# Reshaping a minibinder for an Undibacterium CoA-binding protein

An arginine juts from a helix of the target, a CoA-binding protein from Undibacterium, offering a charged tip and a long, greasy stem. Beside it lie a methionine, a valine and a leucine, and against them sits a 73-residue minibinder. All structures and binding changes here are computed predictions, not observations.

Target sequence: MSDQIRSCNAAPDPVLCCLQQAKTIAVVGFSANPERPSHYVAAYLADQGYKVIPVNPGLAGQIWRGQMIVRDLSEASATGPVDIVDVFRQADAVPAITEAAIANGAGCLWLQSGIVHAGAAETARSAGLLVVMDACLMVEHRLRAARIH

Starting binder: MKYSKKELRELIKKIFKKYSKEFLKLTEEEEEVFIEILSNISGLSPKALEKEIEKIARQYNKYLKKERGINYN

This is the structural model for those sequences.
């Protein structure tokens, strides 16, 4: 389990703590289209040195930046829990992704810009995960970059 | 479509003027950070980019309010 990430809930800046400690990020809803946020945010994070695991069942088996695109979080977690589950799916998909994130021992559930699901967020928080909602991970990282690297 | 830093600055100023009652005024340094964030976005039409700038501006403004200890919520 990503207990180190989960302990960031107690930090003065939980997002900074998370971004400093995280090594692996699963991008759920990854797109091969570089104009989509689920692509250019993933590219940014890979450029910053995170291990980015793209998750998209329609693209599964393809290689992106040396990482195999996988079908789901179970496959993304095959070598151990991912630190951040970065979600680019519409709100009605979020409950199932949240349950998978919990079941696979993720540290953080991150719902990207415009993605809001209060019930799923509360479920994740009750399970101990750090939850960030309605925010672009790339933006939050860039704002703190001098303190992360 | 690739946008110059000058074009991005003009769009940021347009958006912050449009939402001047909601958004803090950016310092010169804060504006440059915002331009750098936007430089990571590729291929958007002008209309689509303007919508992304609005979203990012709201997130950035929320961050700045917290950093300065200002709470308007």
């Amino acid at each position: 389990m990503s207990d180190q990430i989960r302990s960031c809930n107690a930090a003065p800046d939980p997002v900074l703590c998370c971004l400093q400690q995280a090594k692996t990020i699963a991008v759920v809803g990854f797109s091969a289209n570089p104009e989509r946020p689920s692509h250019y945010v993933a590219a940014y994070l890979a450029d910053q040195g995170y291990k980015v695991i793209p998750v998209n069942p329609g693209l599964a088996g393809q290689i992106w930046r040396g990482q195999m695109i996988v079908r789901d979080l179970s496959e993304a977690s095959a070598t151990g829990p991912v630190d951040i589950v970065d979600v680019f799916r519409q709100a009605d998909a979020v409950p199932a992704i949240t349950e998978a994130a919990i079941a696979n021992g993720a540290g953080c559930l991150w719902l990207q810009s415009g993605i809001v699901h209060a019930g799923a967020a509360e479920t994740a928080r009750s399970a101990g995960l750090l939850v960030v909602m309605d925010a672009c991970l790339m933006v939050e990282h860039r704002l703190r970059a001098a303190r992360i690297h | 479509m690739k946008y110059s830093k000058k074009e991005l600055r003009e769009l940021i100023k347009k958006i912050f003027k449009k939402y001047s009652k909601e958004f803090l005024k950016l310092t010169e340094e804060e504006e440059e950070v915002f331009i750098e964030i936007l430089s990571n976005i590729s291929g958007l039409s002008p209309k689509a980019l303007e919508k992304e700038i609005e979203k990012i501006a709201r997130q950035y403004n929320k961050y700045l309010k917290k950093e300065r200890g200002i709470n308007y919520n």

The binder meets this site with helices 2 and 3. Each round makes one replacement in the parent, the best design so far.

## Round 1: N40->L

Binder N40, in helix 2, rests against target Y44 and M138. Could leucine here boost binding?

No, predicted binding falls sharply, and the parent stays. L40 finds no lasting partner, the binder shifts, and its Y63 loses a hydrogen bond to target R147. Leucine suits such neighbours chemically, but this parent apparently cannot seat it.

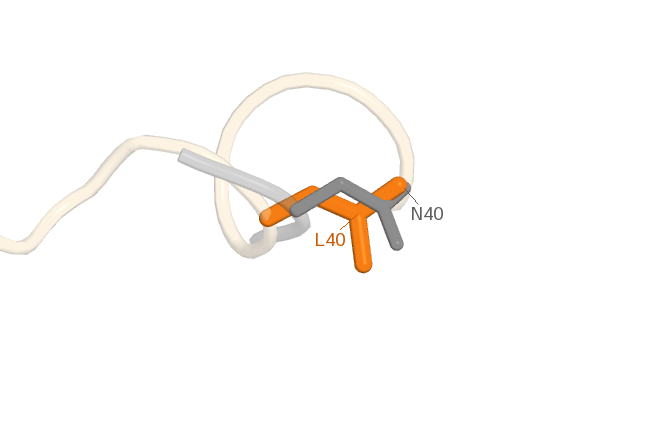
N40->L, with the old binder overlaid on the new pose, the old side chain gray and the new one orange; target residues, blue elsewhere, are too distant to appear. Dashes in these pictures mark polar contacts in a single prediction; some don't hold up in repeat predictions, and the text doesn't count them.

## Round 2: Y63->F

In helix 3, binder Y63 lies against target L143 and R144 and hydrogen-bonds to R147. What does phenylalanine do to affinity?

It has no discernible predicted effect and is not kept. F63 still touches target L143 and R144 but lacks the hydroxyl for bonding to R147, which suggests that this bond adds little.

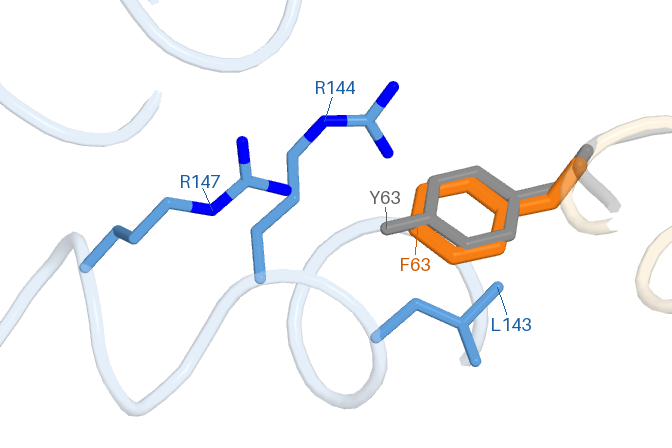
Y63->F with target L143, R144 and R147.

## Round 3: I37->A

Binder I37, in helix 2, nestles among target V139, R142 and L143. Is the alanine variant going to bind worse?

Yes, far worse by prediction, so I37 stays. The variant cannot be placed reliably on the target, leaving its contacts unknown. A lone methyl probably cannot fill the hydrophobic space that isoleucine occupies.

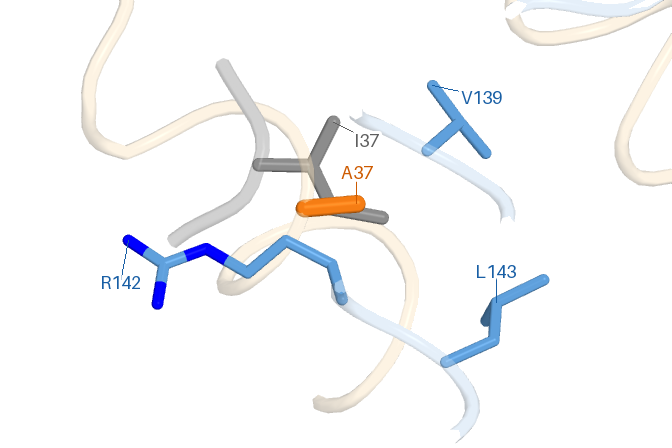
I37->A with target V139, R142 and L143.

## Round 4: Y63->M

Binder Y63 contacts target L143, R144 and R147. Would a flexible methionine make the binder better?

Probably not; modelled binding is far weaker, and the parent stands. No trustworthy pose emerges. Since phenylalanine is tolerated, the likely loss is the flat, rigid ring, for which hydrophobicity alone seems no substitute.

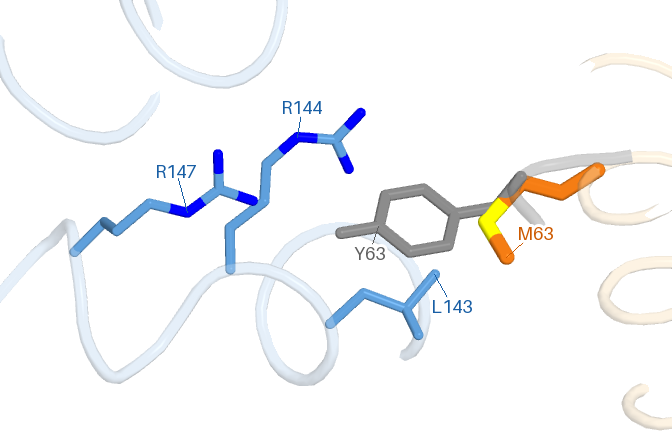
Y63->M with target L143, R144 and R147.

## Round 5: E36->W

Binder E36, in helix 2, leans on target R142 and forms a salt bridge with it. Is the tryptophan variant better, worse or the same as the parent?

Worse, in the prediction, and it is dropped. W36 lies against target R142 and makes a backbone hydrogen bond with it, and binder S39 also bonds to that arginine. These new contacts do not explain the decline; perhaps the bulky ring fits awkwardly where a smaller polar group sits easily.

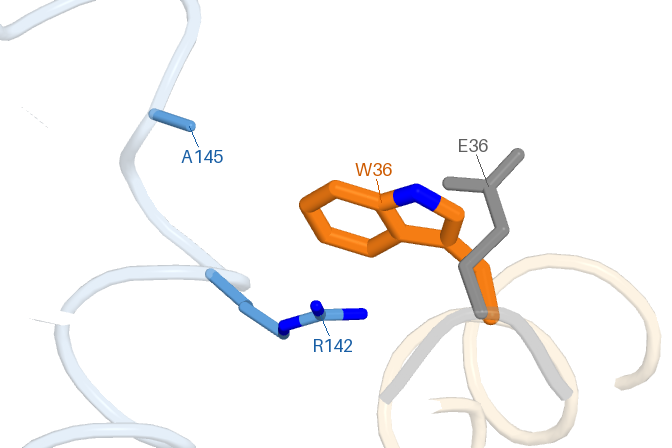
E36->W with target R142 and A145.

## Round 6: G43->F

Binder G43, in the loop after helix 2, only grazes target E35. Could phenylalanine strengthen binding?

Yes, predicted binding rises greatly, and this variant becomes the parent. F43 settles against target Y40, and binder L44 joins it there, although binder N40 loses touch with target M138. The gain plausibly comes from covering the tyrosine ring with hydrophobic side chains, something glycine cannot offer.

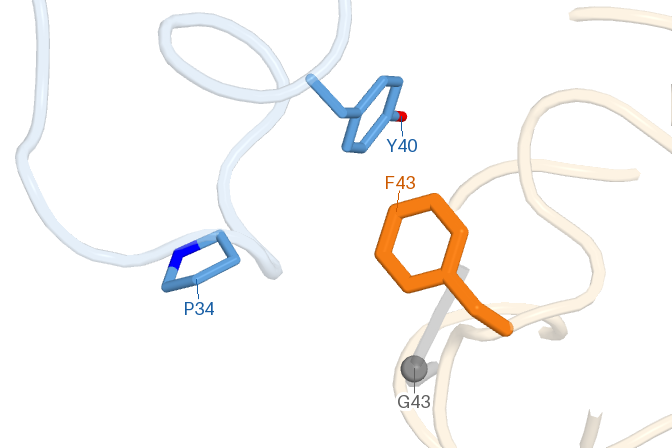
G43->F with target P34 and Y40, the old binder overlaid on the new pose.

## Round 7: Y63->W

In the new parent, binder Y63 touches only target L143. How does tryptophan affect affinity?

Computed affinity is essentially unchanged, so tyrosine stays. W63 rests on the same leucine. A larger aromatic ring apparently does the same job without finding more to grip.

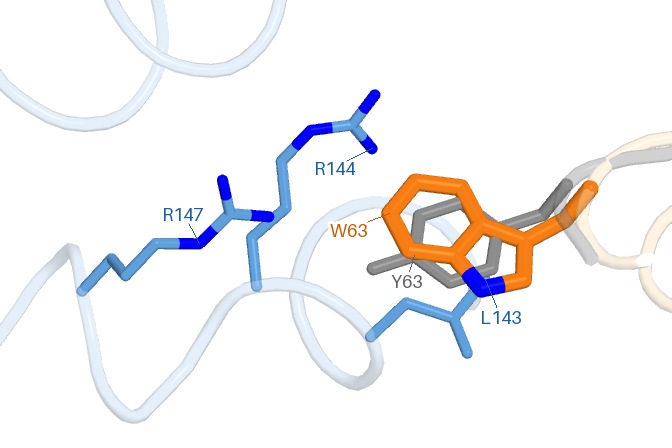
Y63->W with target L143, R144 and R147.

## Round 8: E36->S

Binder E36 pairs its charge with target R142. Will the serine variant bind worse?

No, it is expected to bind about equally, and the parent is retained. S36 hydrogen-bonds to target R142, while binder Y63 regains contact with target R144. A small polar group seems able to stand in for the salt bridge, which points to bulk as tryptophan's problem here.

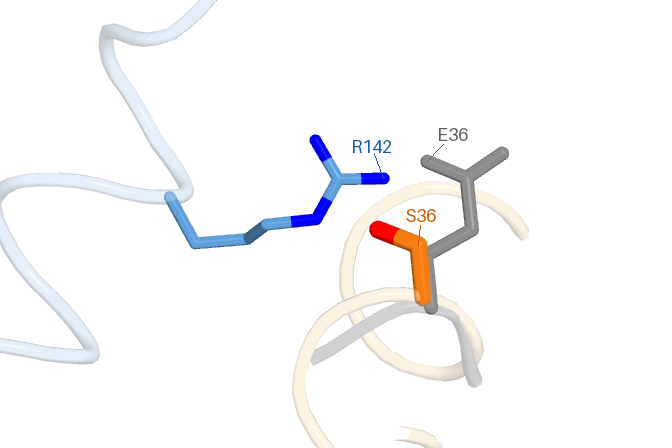
E36->S with target R142.

## Round 9: Q59->V

Binder Q59, in helix 3, fits against target A135, C136, V139 and E140, hydrogen-bonding to E140 and to the backbone of C136. Would valine improve the binder?

Probably not; predicted binding is far worse, and Q59 stays. V59 reaches only target V139. Short and nonpolar, it gives up both glutamine's reach and its hydrogen bonds, which likely explains the loss.

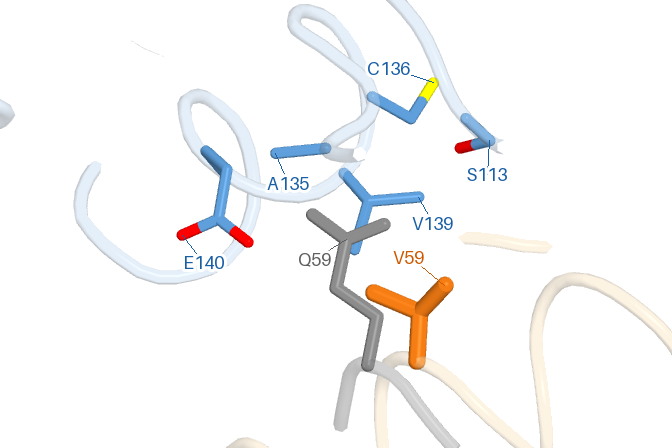
Q59->V with target S113, A135, C136, V139 and E140.

## Round 10: I56->Q

Binder I56, in helix 3, meets target V139. Does glutamine leave binding better, worse or the same?

Much worse, as modelled, so the parent holds. Q56 still touches target V139, so the partner is unchanged. The likely cost is pressing a polar amide against a side chain that cannot hydrogen-bond to it.

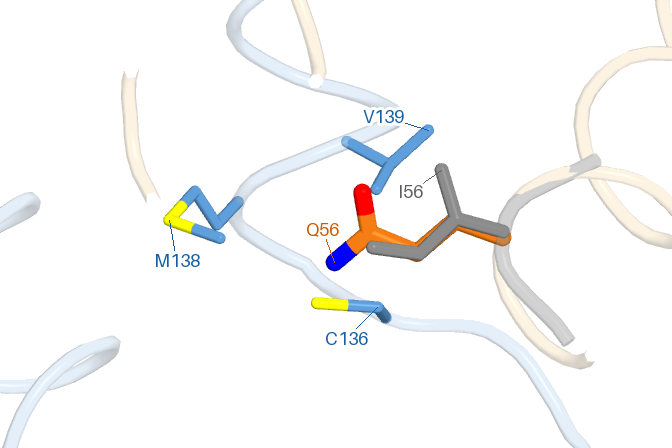
I56->Q with target C136, M138 and V139.

## Round 11: A48->K

Binder A48, early in helix 3, just brushes target E35. Could lysine boost affinity?

No, predicted binding stays level, and the replacement is set aside. K48 does lie along target E35 and form a salt bridge. Competition from water and the cost of restraining a flexible lysine may cancel the benefit.

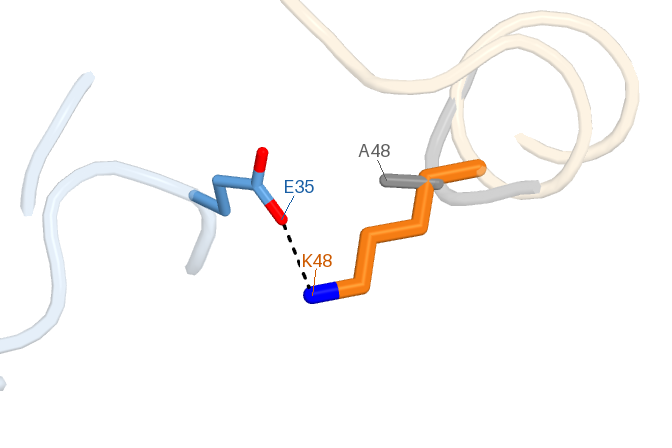
A48->K with target E35.

## Round 12: N40->L

In the current parent, binder N40 touches only target Y44. What effect does leucine have on affinity?

Predicted affinity increases, and the variant, carrying both F43 and L40, becomes the parent. L40 contacts target Y44, M138 and R142, and binder Y63 picks up target R144. The same replacement fares very badly in round 1, and the two parents differ only at position 43. F43 probably holds the binder in a pose where leucine can use this hydrophobic surface.

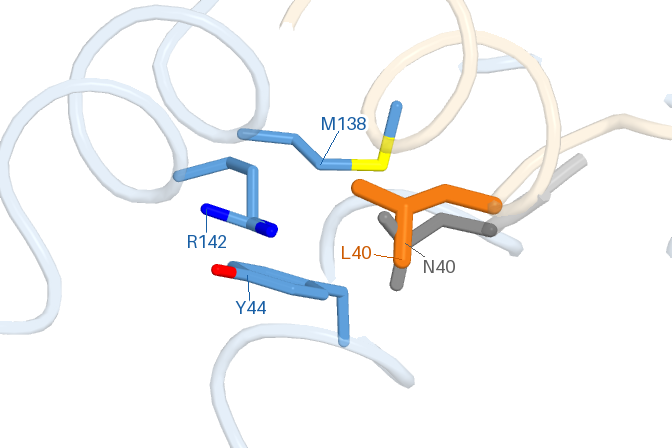
N40->L with target Y44, M138 and R142.

## Round 13: I41->T

Binder I41, in helix 2, spans target Y40 and M138. Is the threonine variant going to bind worse?

Yes, it is predicted to bind worse, so I41 remains. T41 keeps target Y40 but loses M138. The smaller, more polar side chain seems unable to bridge the two.

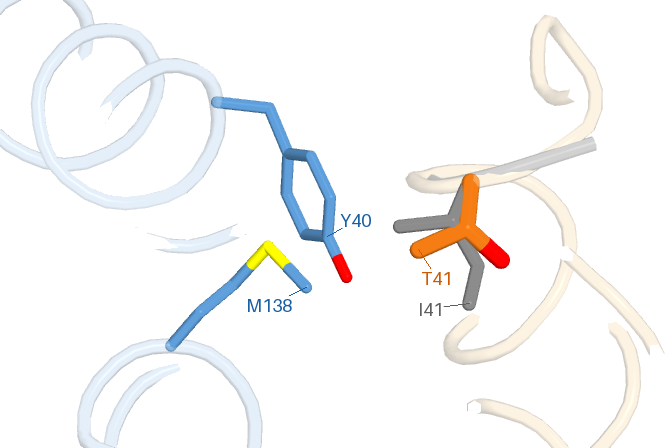
I41->T with target Y40 and M138.

## Round 14: K62->R

Binder K62, in helix 3, has no consistent partner on the target. Would arginine make the binder better?

Probably not; computed binding looks unchanged, and lysine stays. R62 hydrogen-bonds to the backbone of target D134, but a bond at the rim may be worth little more than the bonds to water it displaces.

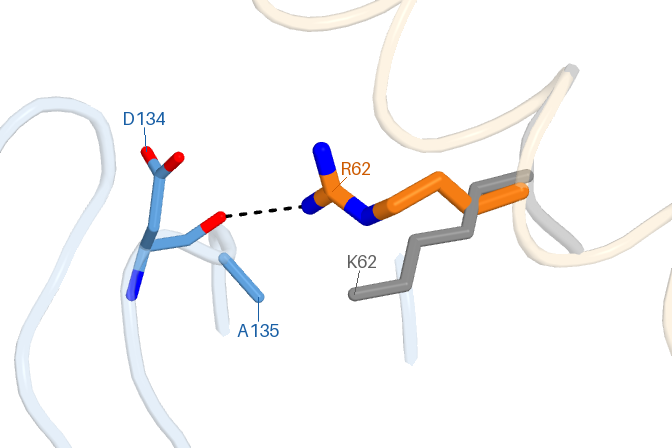
K62->R with target D134 and A135.

## Round 15: Y63->E

Binder Y63 now rests on target L143 and R144 and hydrogen-bonds to R147. Is the glutamate variant better than the parent, worse or the same?

It is predicted to be worse and is not carried forward. E63 forms a salt bridge with target R144 and touches L143, but also presses against the similarly charged target E140. Repulsion and the missing ring probably outweigh the new pairing.

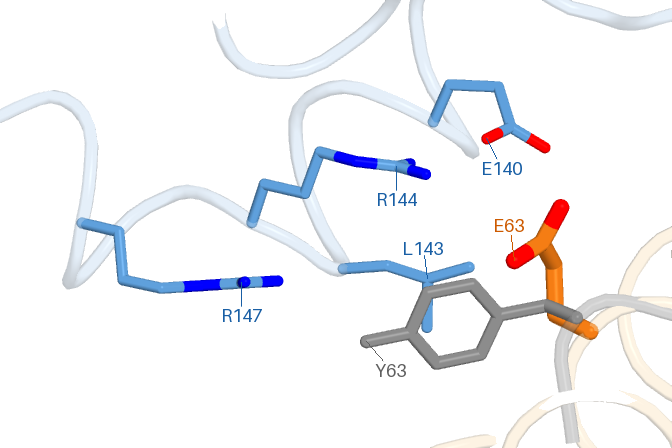
Y63->E with target E140, L143, R144 and R147.

## Round 16: P46->S

Binder P46, near the start of helix 3, makes no sustained contact with the target. Could serine boost binding?

No, modelled binding holds level, and proline stays. S46 is just as unengaged, so the change presumably leaves the interface undisturbed.

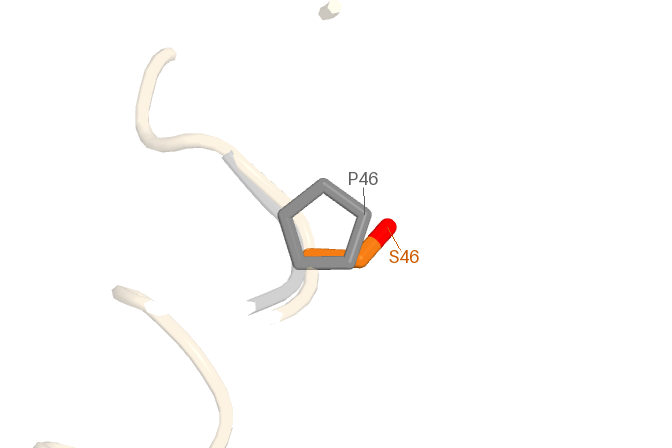
P46->S, with no target residue near enough to show.

## Round 17: N61->D

Binder N61, in helix 3, has no stable hold on the target. What does aspartate do to affinity?

No discernible change is predicted, and the parent is kept. D61 finds no regular partner either, so its added charge probably goes unfelt by the target.

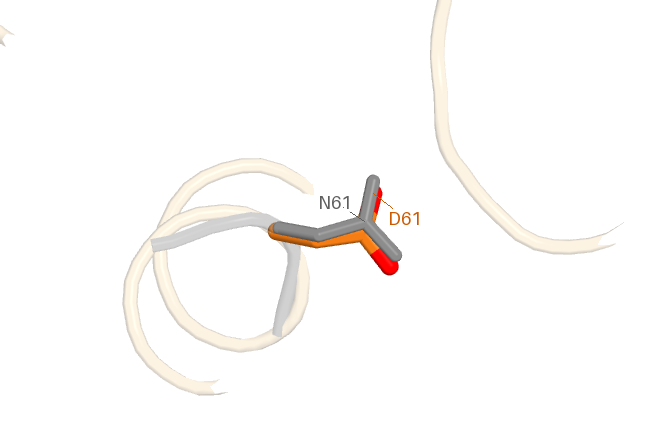
N61->D, with no target residue within view.

## The resulting design

The best design is the one from round 12, carrying G43->F and N40->L. It is predicted to bind far better than the starting binder, and its interface is modelled with confidence.

Final binder: MKYSKKELRELIKKIFKKYSKEFLKLTEEEEEVFIEILSLISFLSPKALEKEIEKIARQYNKYLKKERGINYN

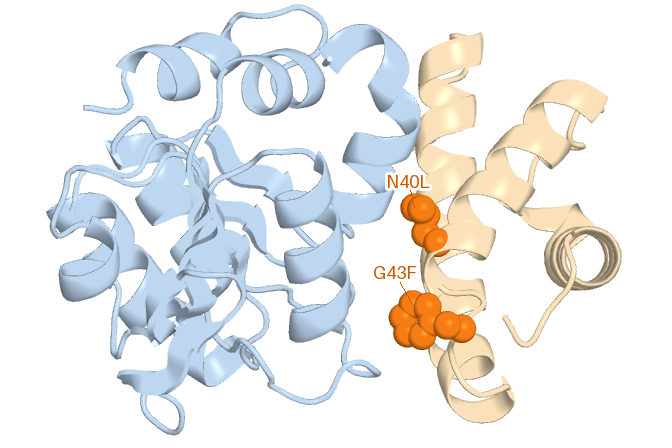
The final complex, with the target pale blue, the binder pale orange and the side chains changed by G43->F and N40->L as orange spheres.

## What this target wants from a binder

The predictions favor hydrophobic cover for target V139 and L143. Binder I37 and I56 supply it, and shrinking the first or making the second polar is very costly. Binder Y60 also touches target L143, though it is untested. Binder position 63 prefers an aromatic ring: tyrosine, phenylalanine and tryptophan serve about equally, while methionine and glutamate fall short.

They also favor extending that cover across target Y40, Y44 and M138, with binder F43 and L44 in the loop and I41 and L40 in helix 2. Leucine at binder position 40 helps only with F43 present, so a replacement rejected in one parent can deserve another try once the interface changes.

Among polar residues, the predictions most clearly favor binder Q59, whose amide reaches target E140 and the C136 backbone; a short nonpolar valine is a poor substitute. Opposite target R142, binder position 36 accepts glutamate or serine, but tryptophan is best avoided, as is an acidic side chain beside target E140. Extra polar contacts at the rim and changes away from the interface bring no predicted gain.